Q: What is the target, and where does the binder sit?

A: It is a RelE/StbE family mRNA interferase toxin from a type II toxin-antitoxin system of Turicimonas. The binder, a nanobody, covers its N-terminal strand and neighboring helices. All structures and effects on binding described here come from computation, not measurement.

Q: The target sequence is: MLNLEITNSFKKDLKTCRRRNLDIQKLDYVFQKLLQEEDVSLFKDHALIGNWINHRELHIQSDWLLIYIKTSESIIAVRTGSHADLFETQHH

The starting nanobody is: QVQLQESGGGLVQAGGSLRLSCTTSGRDHDIDNISWFRQAPGEEREFVGAIFIDFGFIYYADSVKGRFTISRDNAKNTFYLQMNSLKTEDTAVYYCAATPGFIVRQKDDDPFYWGQGTQVTVSS

Structure prediction before any mutation:
Amino acid sequence: MLNLEITNSFKKDLKTCRRRNLDIQKLDYVFQKLLQEEDVSLFKDHALIGNWINHRELHIQSDWLLIYIKTSESIIAVRTGSHADLFETQHH
Amino acid sequence: QVQLQESGGGLVQAGGSLRLSCTTSGRDHDIDNISWFRQAPGEEREFVGAIFIDFGFIYYADSVKGRFTISRDNAKNTFYLQMNSLKTEDTAVYYCAATPGFIVRQKDDDPFYWGQGTQVTVSS
């Protein structure tokens, strides 16, 4: 089982997801898959490029994305939210 | 800084149940989880489970999944480990820890705060 590390940006994003009444159990299910290194291809998981080099993106559901980094030891949760939230706002 | 104190350990027959408590105080911005670890004599500390402080996501080691349940009482700053269907293999000192996310294996620079530990002994 991999470690799960989270960023300050992810913590803020998750609060927004809760305020929008998104089903947090779906995100939890995705984390369970990632931590066990199970197949996540059904979530349209793929590598990102450019400024997001070494990041991956998957779709928890329609218009709900997770941006993360996978290392040999950890899953690092970087951002989560709608496409507009993640790609139409400044990231750090 | 986070301070932690475990309680509720003891002697129980196999198949029995115990509930451990972890009372927390203080704050560290890098800390996201309250985690439970256990250590049997001559063994390394083993991850048992974790709960995110702010979000309530809960994770279990495979060895305890379905038998152990983590919960919390925010009014008392207390986290619980309910241990059911106990086996002799569950005999260990149980620790709660404040961790930076869900950390199964501590890295050298990870900020962990540890309780003193509470002994759980499961007799056959």
């Amino acid at each position: 089982m991999l470690n799960l590390e989270i960023t300050n940006s992810f913590k803020k994003d998750l609060k927004t997801c809760r305020r929008r009444n998104l089903d947090i159990q779906k995100l939890d299910y995705v984390f369970q898959k990632l931590l066990q290194e199970e197949d996540v291809s059904l979530f349209k998981d793929h590598a990102l490029i450019g400024n997001w080099i070494n990041h991956r993106e998957l779709h928890i559901q329609s218009d709900w994305l997770l941006i993360y980094i996978k290392t040999s030891e950890s899953i690092i949760a970087v951002r989560t939210g709608s496409h507009a939230d993640l790609f139409e706002t400044q990231h750090h | 800084q986070v301070q932690l104190q475990e309680s509720g350990g003891g002697l129980v027959q196999a198949g029995g149940s115990l509930r451990l408590s972890c009372t927390t105080s203080g704050r560290d911005h890098d800390i996201d989880n309250i985690s439970w670890f256990r250590q049997a004599p001559g063994e390394e500390r083993e991850f048992v489970g974790a709960i995110f402080i702010d979000f309530g996501f809960i994770y279990y080691a495979d060895s305890v999944k379905g038998r152990f349940t983590i919960s919390r009482d925010n009014a008392k700053n207390t986290f619980y480990l309910q241990m059911n269907s106990l086996k002799t293999e569950d005999t260990a000192v149980y620790y709660c820890a404040a961790t930076p996310g869900f950390i199964v294996r501590q890295k050298d620079d990870d900020p962990f705060y540890w309780g003193q530990g509470t002994q759980v002994t499961v007799s056959s």

Numbering each chain sequentially, without an antibody scheme, what touches what?

A: The binder's CDR2 lays Phe55, Phe57 and Tyr59 against the helices, while CDR3 follows the strand. In CDR1, Asp32 pairs with target Lys11.

Q: The first mutant changes CDR3 Phe102 to Met and Gln106 to Lys. Phe102 touches target Met1, Leu4 and Leu35, while Gln106 has no lasting contact. What happens?

A: It is predicted to bind much more tightly and becomes the reference, the design on which further mutants are built and judged. Met102 keeps target Leu4 and Leu35 and the backbone hydrogen bond to Leu4, while binder Phe47 picks up Met1. Flexible methionine may fit this hydrophobic patch better, though Lys106, still without a partner, could contribute.

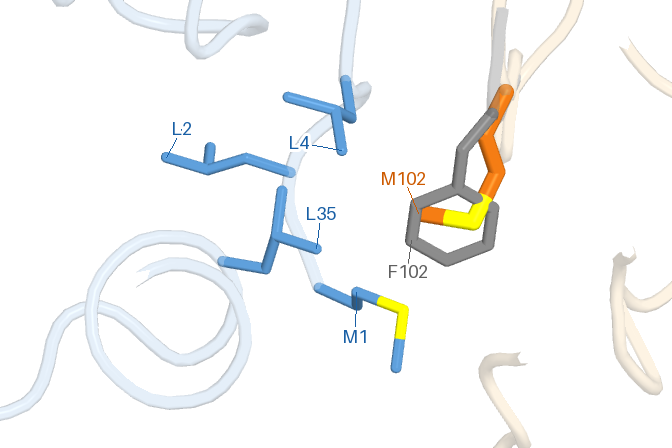
Phe102 to Met, with the old side chain gray, the new one orange, and target Met1, Leu4 and Leu35 blue. Each close-up shows one of several predicted models, with close polar atoms joined by dashes; the discussion ignores those that don't recur across predictions.

Q: What about Phe55 to Ile, Ile103 to Thr and Lys107 to Arg? Phe55 rests on target Leu14, Ile103 on Asn3, and Lys107 forms salt bridges with Glu5 and Glu73.

A: The calculation strongly disfavors this mutant and cannot place it reliably. Arginine keeps the charge, so lost hydrophobic surface is a plausible cause.

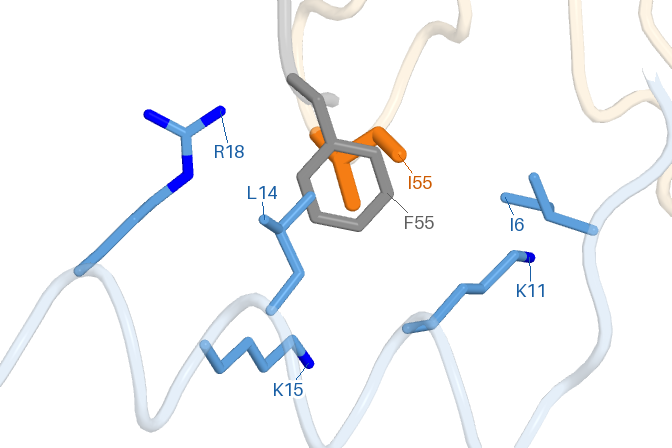
Phe55 to Ile, near target Lys11, Leu14 and Arg18.

Q: And Tyr59 to Leu with Met102 to Ile? Tyr59 hydrogen-bonds to target Asp28 and touches Gln32 and Leu35; Met102 meets Leu4 and Leu35.

A: This is a far poorer predicted binder. Neither new residue reaches target Leu35, the Asp28 bond disappears, and binder Phe57 loses target Leu27. The branched replacements probably lack the necessary reach.

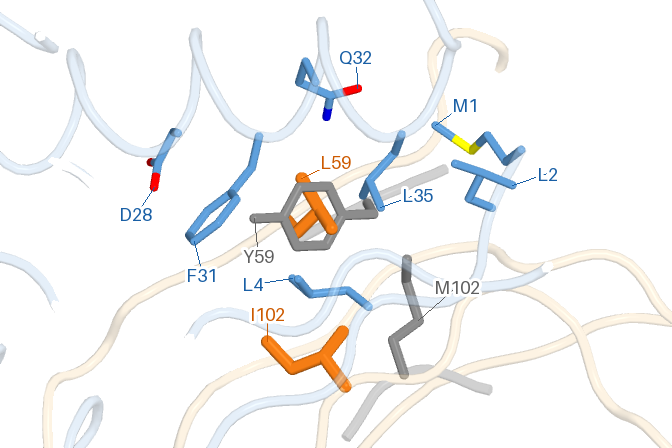
Tyr59 to Leu and Met102 to Ile, with target Leu4, Asp28 and Leu35.

Q: How do His29 to Ser and Met102 to Arg fare? His29 only grazes target Lys11, whereas Met102 lies against Leu4 and Leu35.

A: They are expected to reduce affinity sharply, and no dependable binding mode emerges. A charge among the target's leucines is the likelier problem.

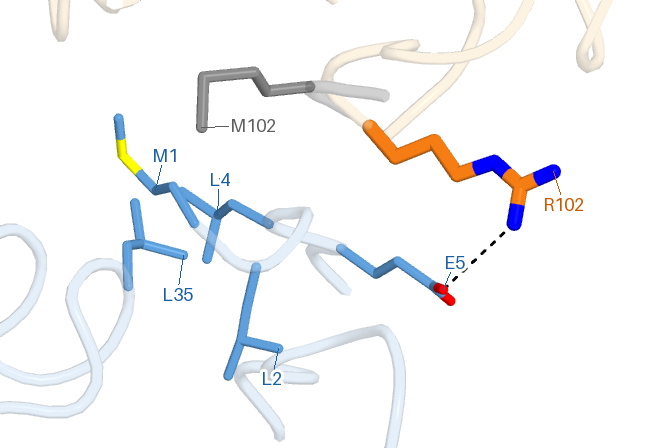
Met102 to Arg, beside target Leu4 and Leu35.

Q: Take Phe55 to Lys, Ile103 to Thr and Arg105 to Leu. Phe55 contacts target Leu14, Ile103 contacts Asn3, and Arg105 has a backbone hydrogen bond to Asn3.

A: That mutant is predicted to bind much worse, with its position uncertain. Lysine may cover target Leu14 poorly, but the CDR3 substitutions could matter too.

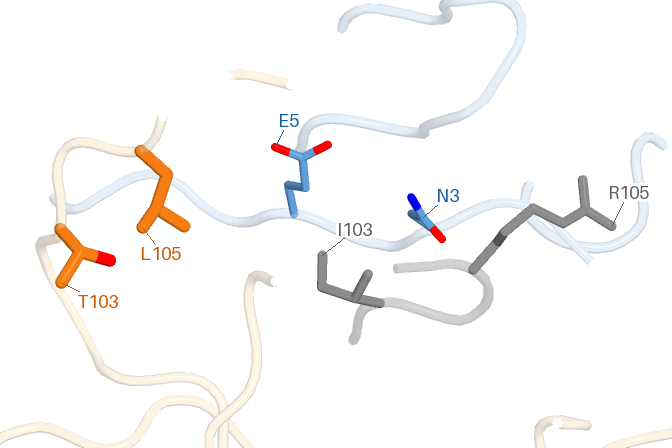
Arg105 to Leu and Ile103 to Thr, overlaid on the reference pose by target Asn3 and Glu5.

Q: What of Asp54 to Ile, Phe57 to Trp and Arg105 to Lys? Phe57 nestles among target Ile24, Leu27, Asp28 and Phe31. Asp54 and Arg105 make backbone hydrogen bonds to target Arg18 and Asn3, respectively.

A: It is predicted to bind far more weakly. Its contacts are unresolved, but tryptophan may be too bulky for that spot on the helix.

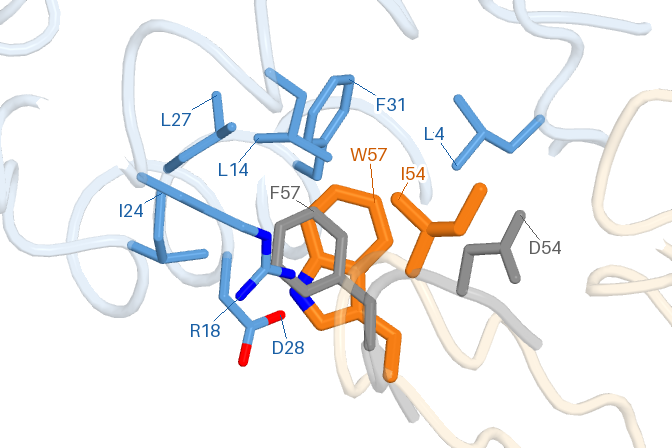
Phe57 to Trp and Asp54 to Ile, with target Arg18, Leu27 and Phe31.

Q: And Phe57 to Val, in that same patch, with Val104 to Met? Val104 touches target Met1 and has a backbone hydrogen bond to Asn3.

A: The pair is heavily disfavored by the calculation, leaving no trustworthy complex. Valine may underfill the space phenylalanine occupies, although Met104 could share the blame.

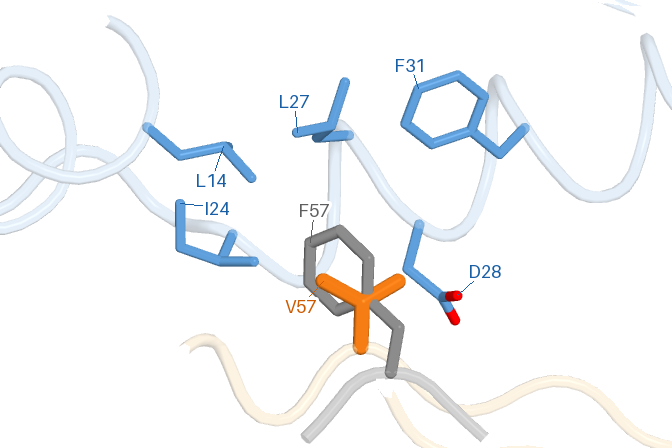
Phe57 to Val, facing target Ile24, Leu27 and Phe31.

Q: What follows from Phe55 to Thr and Arg105 to Thr, at the contacts with target Leu14 and Asn3?

A: A much poorer predicted binder, with no settled orientation. Small, polar threonine probably cannot replace a ring against target Leu14.

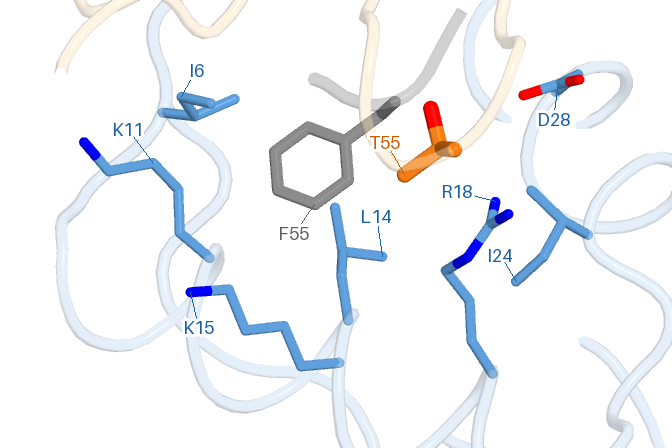
Phe55 to Thr, near target Leu14, Lys15 and Arg18.

Q: Consider Asp32 to Tyr and Tyr59 to Trp. Asp32 touches target Ile6 and pairs with Lys11, while Tyr59 bonds to Asp28 and touches Gln32 and Leu35.

A: These are expected to reduce affinity greatly. The geometry is uncertain, but removing both the carboxylate and the hydroxyl plausibly costs those polar links.

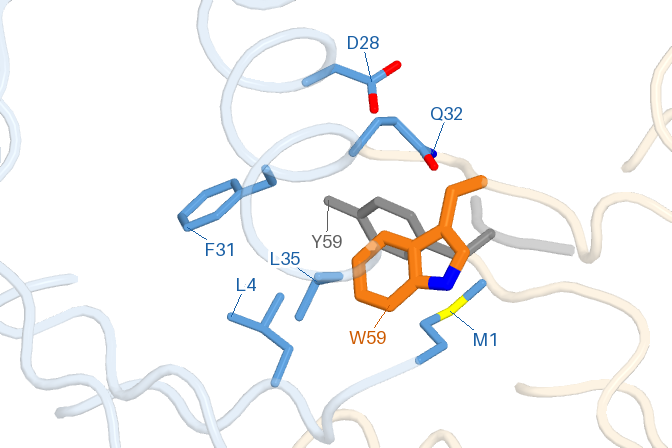
Tyr59 to Trp, beside target Asp28, Gln32 and Leu35.

Q: How about Val104 to Gln and Lys107 to Glu? Val104 sits at target Met1 and Asn3, and Lys107 pairs with Glu5 and Glu73.

A: The mutant is predicted to bind far worse and finds no convincing placement. Glutamate would likely repel the target's acidic pair.

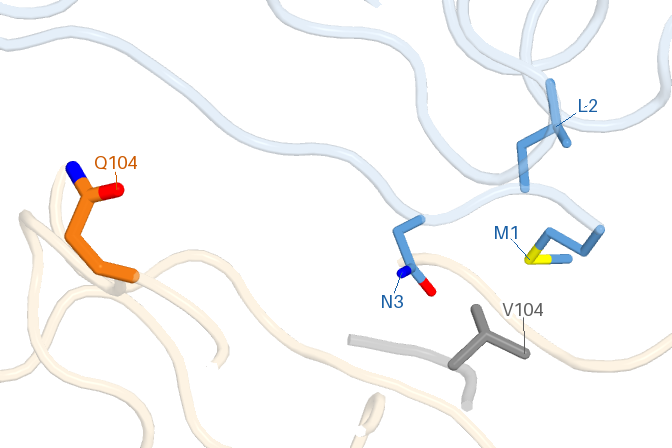
Val104 to Gln, overlaid on the reference pose by target Met1, Leu2 and Asn3.

Q: And Tyr59 to Asn, Met102 to Phe and Lys107 to Trp? Tyr59 and Met102 share target Leu35, and Lys107 holds the target's glutamates.

A: The calculation strongly disfavors them, and the new contacts are unclear. The starting design accommodates Phe102, so the lost tyrosine ring and positive charge may add to any cost of that reversal.

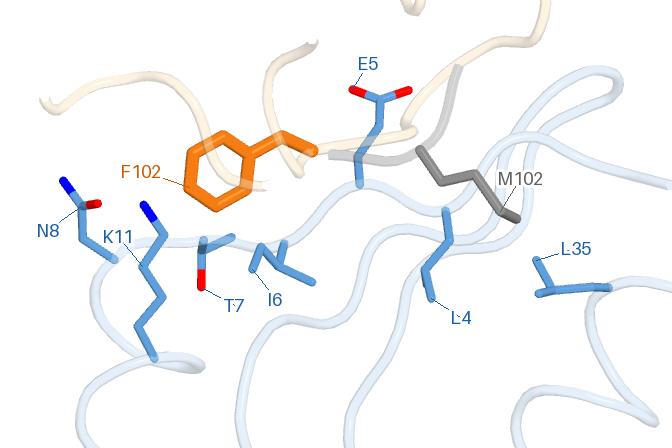
Met102 to Phe, overlaid on the reference pose near target Leu4, Ile6 and Leu35.

Q: What about Phe52 to Ile, Asp54 to Glu and Val104 to Ile? Phe52 covers target Leu4 and Ile6, Asp54 bonds to Arg18, and Val104 meets Met1 and Asn3.

A: This mutant is predicted to bind much more weakly. Glu54 keeps the Arg18 bond, but Ile52 hardly reaches the strand. The backbone pairing of Met102 moves from target Leu4 to Ile6, and Ile104 takes over Leu4. This slip of CDR3, along with Tyr59 losing target Asp28, may explain the result.

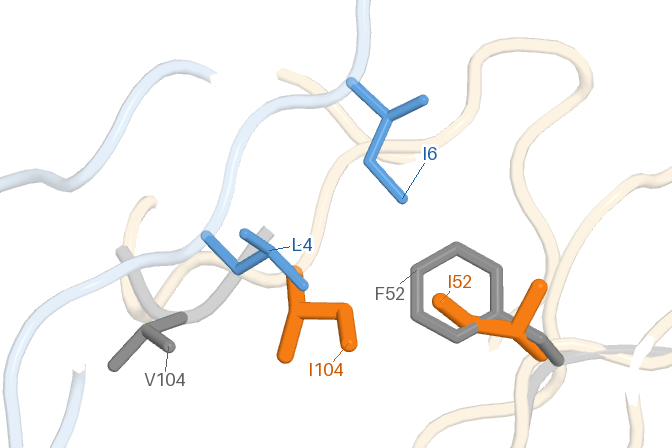
Val104 to Ile and Phe52 to Ile, with the reference overlaid on the new pose at target Leu4 and Ile6.

Q: Suppose Phe52 to Ile comes with Val104 to Leu and Arg105 to Glu, where both old CDR3 residues bond to target Asn3?

A: It is a far poorer predicted binder. Leu104 keeps its contacts and adds target Leu2, but Glu105 loses the Asn3 bond and Ile52 only brushes Ile6. Both Ile52 mutants also separate binder Asp32 from target Ile6, suggesting that the ring supports nearby packing.

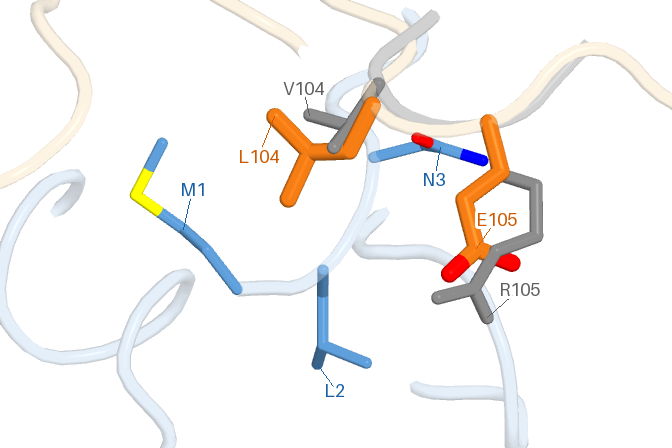
Val104 to Leu and Arg105 to Glu, along target Met1, Leu2 and Asn3.

Q: What do Asp54 to Arg, Phe55 to Arg and Gly101 to Ala do? The originals bond to target Arg18, touch Leu14 and skim Leu4, respectively.

A: They are expected to reduce affinity severely, with no clear bound arrangement. The arginines would probably be repelled by target Lys11, Lys15 and Arg18.

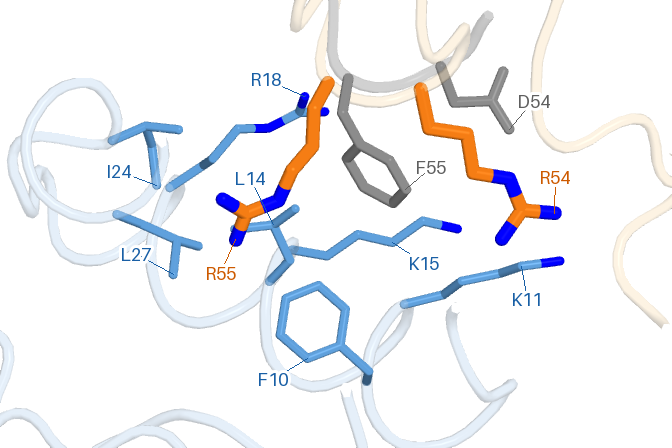
Phe55 to Arg and Asp54 to Arg, overlaid on the reference pose near target Lys11, Lys15 and Arg18.

Q: And Val104 to Ile with Arg105 to Gly, at the contacts with target Met1 and Asn3?

A: That pair is predicted to bind much worse. No reliable contacts explain why, though glycine might loosen the loop.

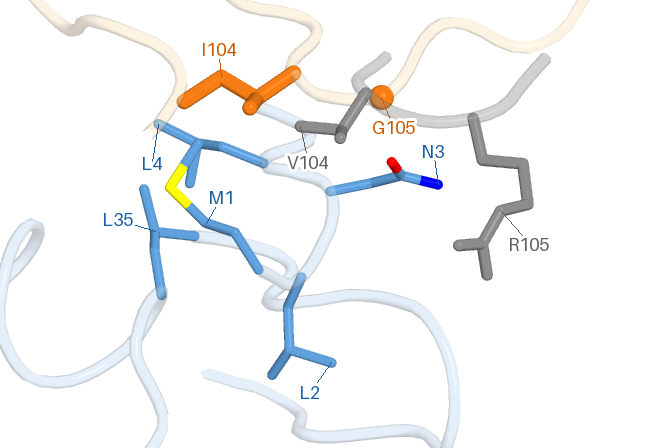
Val104 to Ile and Arg105 to Gly, by target Met1, Asn3 and Leu4.

Q: How about Asp54 to Ala, Phe55 to Ile and Ile103 to Thr, whose target partners are Arg18, Leu14 and Asn3?

A: The mutant is strongly disfavored by the calculation and cannot be positioned with confidence. All three side chains shrink, which may leave too little contact surface.

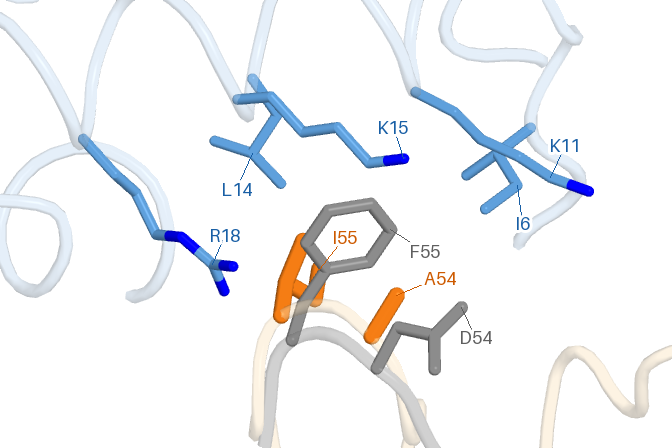
Phe55 to Ile and Asp54 to Ala, overlaid on the reference pose by target Leu14 and Arg18.

Q: What of Asp30 to Ser, Asp54 to Glu and Asp110 to Gln? Only Asp54 has a steady contact, its backbone hydrogen bond to target Arg18.

A: These are expected to enhance affinity, and this mutant becomes the reference. Glu54 forms a salt bridge with target Lys15, Gln110 hydrogen-bonds to Glu5, and binder Asp32, Phe55 and Ile103 gain packing on target Lys11, Lys15 and Glu5, respectively. Longer reach at 54 and less negative charge near the target's Glu5 may both help. Glu54 also appears in a disfavored mutant, so it cannot take the credit alone.

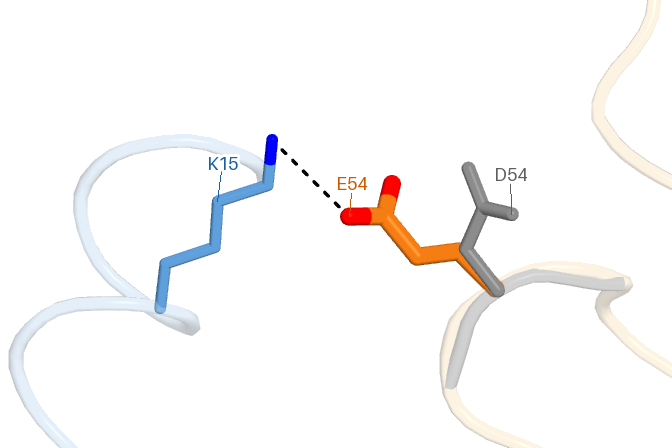
Asp54 to Glu, beside target Lys15.

Q: And Phe55 to Ile with Thr99 to Asp? Phe55 now lies against target Lys11, Leu14, Lys15 and Arg18, while Thr99 has no persistent contact.

A: It is predicted to bind far more weakly than the new reference, with no well-defined complex. Isoleucine probably cannot span the leucine and the aliphatic stems of those basic residues, though Asp99 might also disturb CDR3.

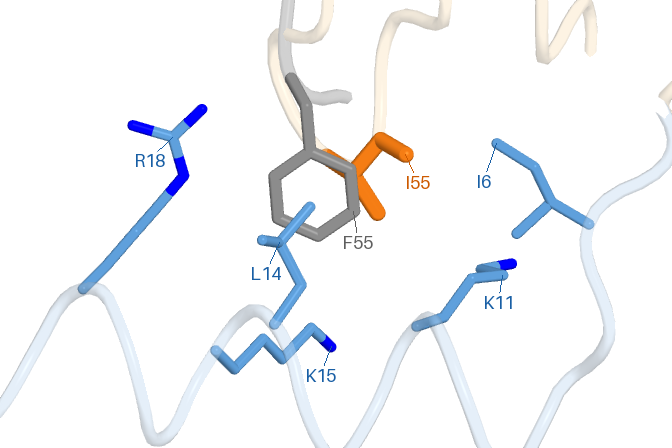
Phe55 to Ile, among target Lys11, Leu14, Lys15 and Arg18.

Q: Which design is best overall?

A: The one carrying Asp30 to Ser, Asp54 to Glu, Phe102 to Met, Gln106 to Lys and Asp110 to Gln. It is a far better predicted binder than the start, with a confidently modelled interface.

Its sequence is: QVQLQESGGGLVQAGGSLRLSCTTSGRDHSIDNISWFRQAPGEEREFVGAIFIEFGFIYYADSVKGRFTISRDNAKNTFYLQMNSLKTEDTAVYYCAATPGMIVRKKDDQPFYWGQGTQVTVSS

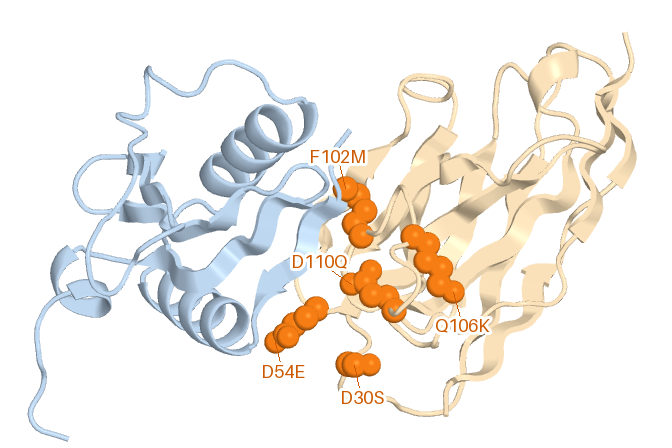
The final complex, with the target pale blue, the binder pale orange and the substituted side chains as orange spheres.

Q: So what does this target want from a binder?

A: The predictions favor an aromatic CDR2, with Phe52 on the target's strand and Phe55, Phe57 and Tyr59 on its helices. In CDR3 they favor flexible, hydrophobic Met102, backbone-paired with target Leu4, followed by Ile103, Val104 and Arg105 around target Asn3. At the rim they favor complementary polar groups: acids at 32 and 54 for target Lys11 and Lys15, and Lys107 and Gln110 for target Glu5.

They disfavor mutants that shrink or enlarge the CDR2 rings, put a branched or charged residue at 102, or set like charges face to face. Since every mutant combines substitutions, each of these preferences remains an inference.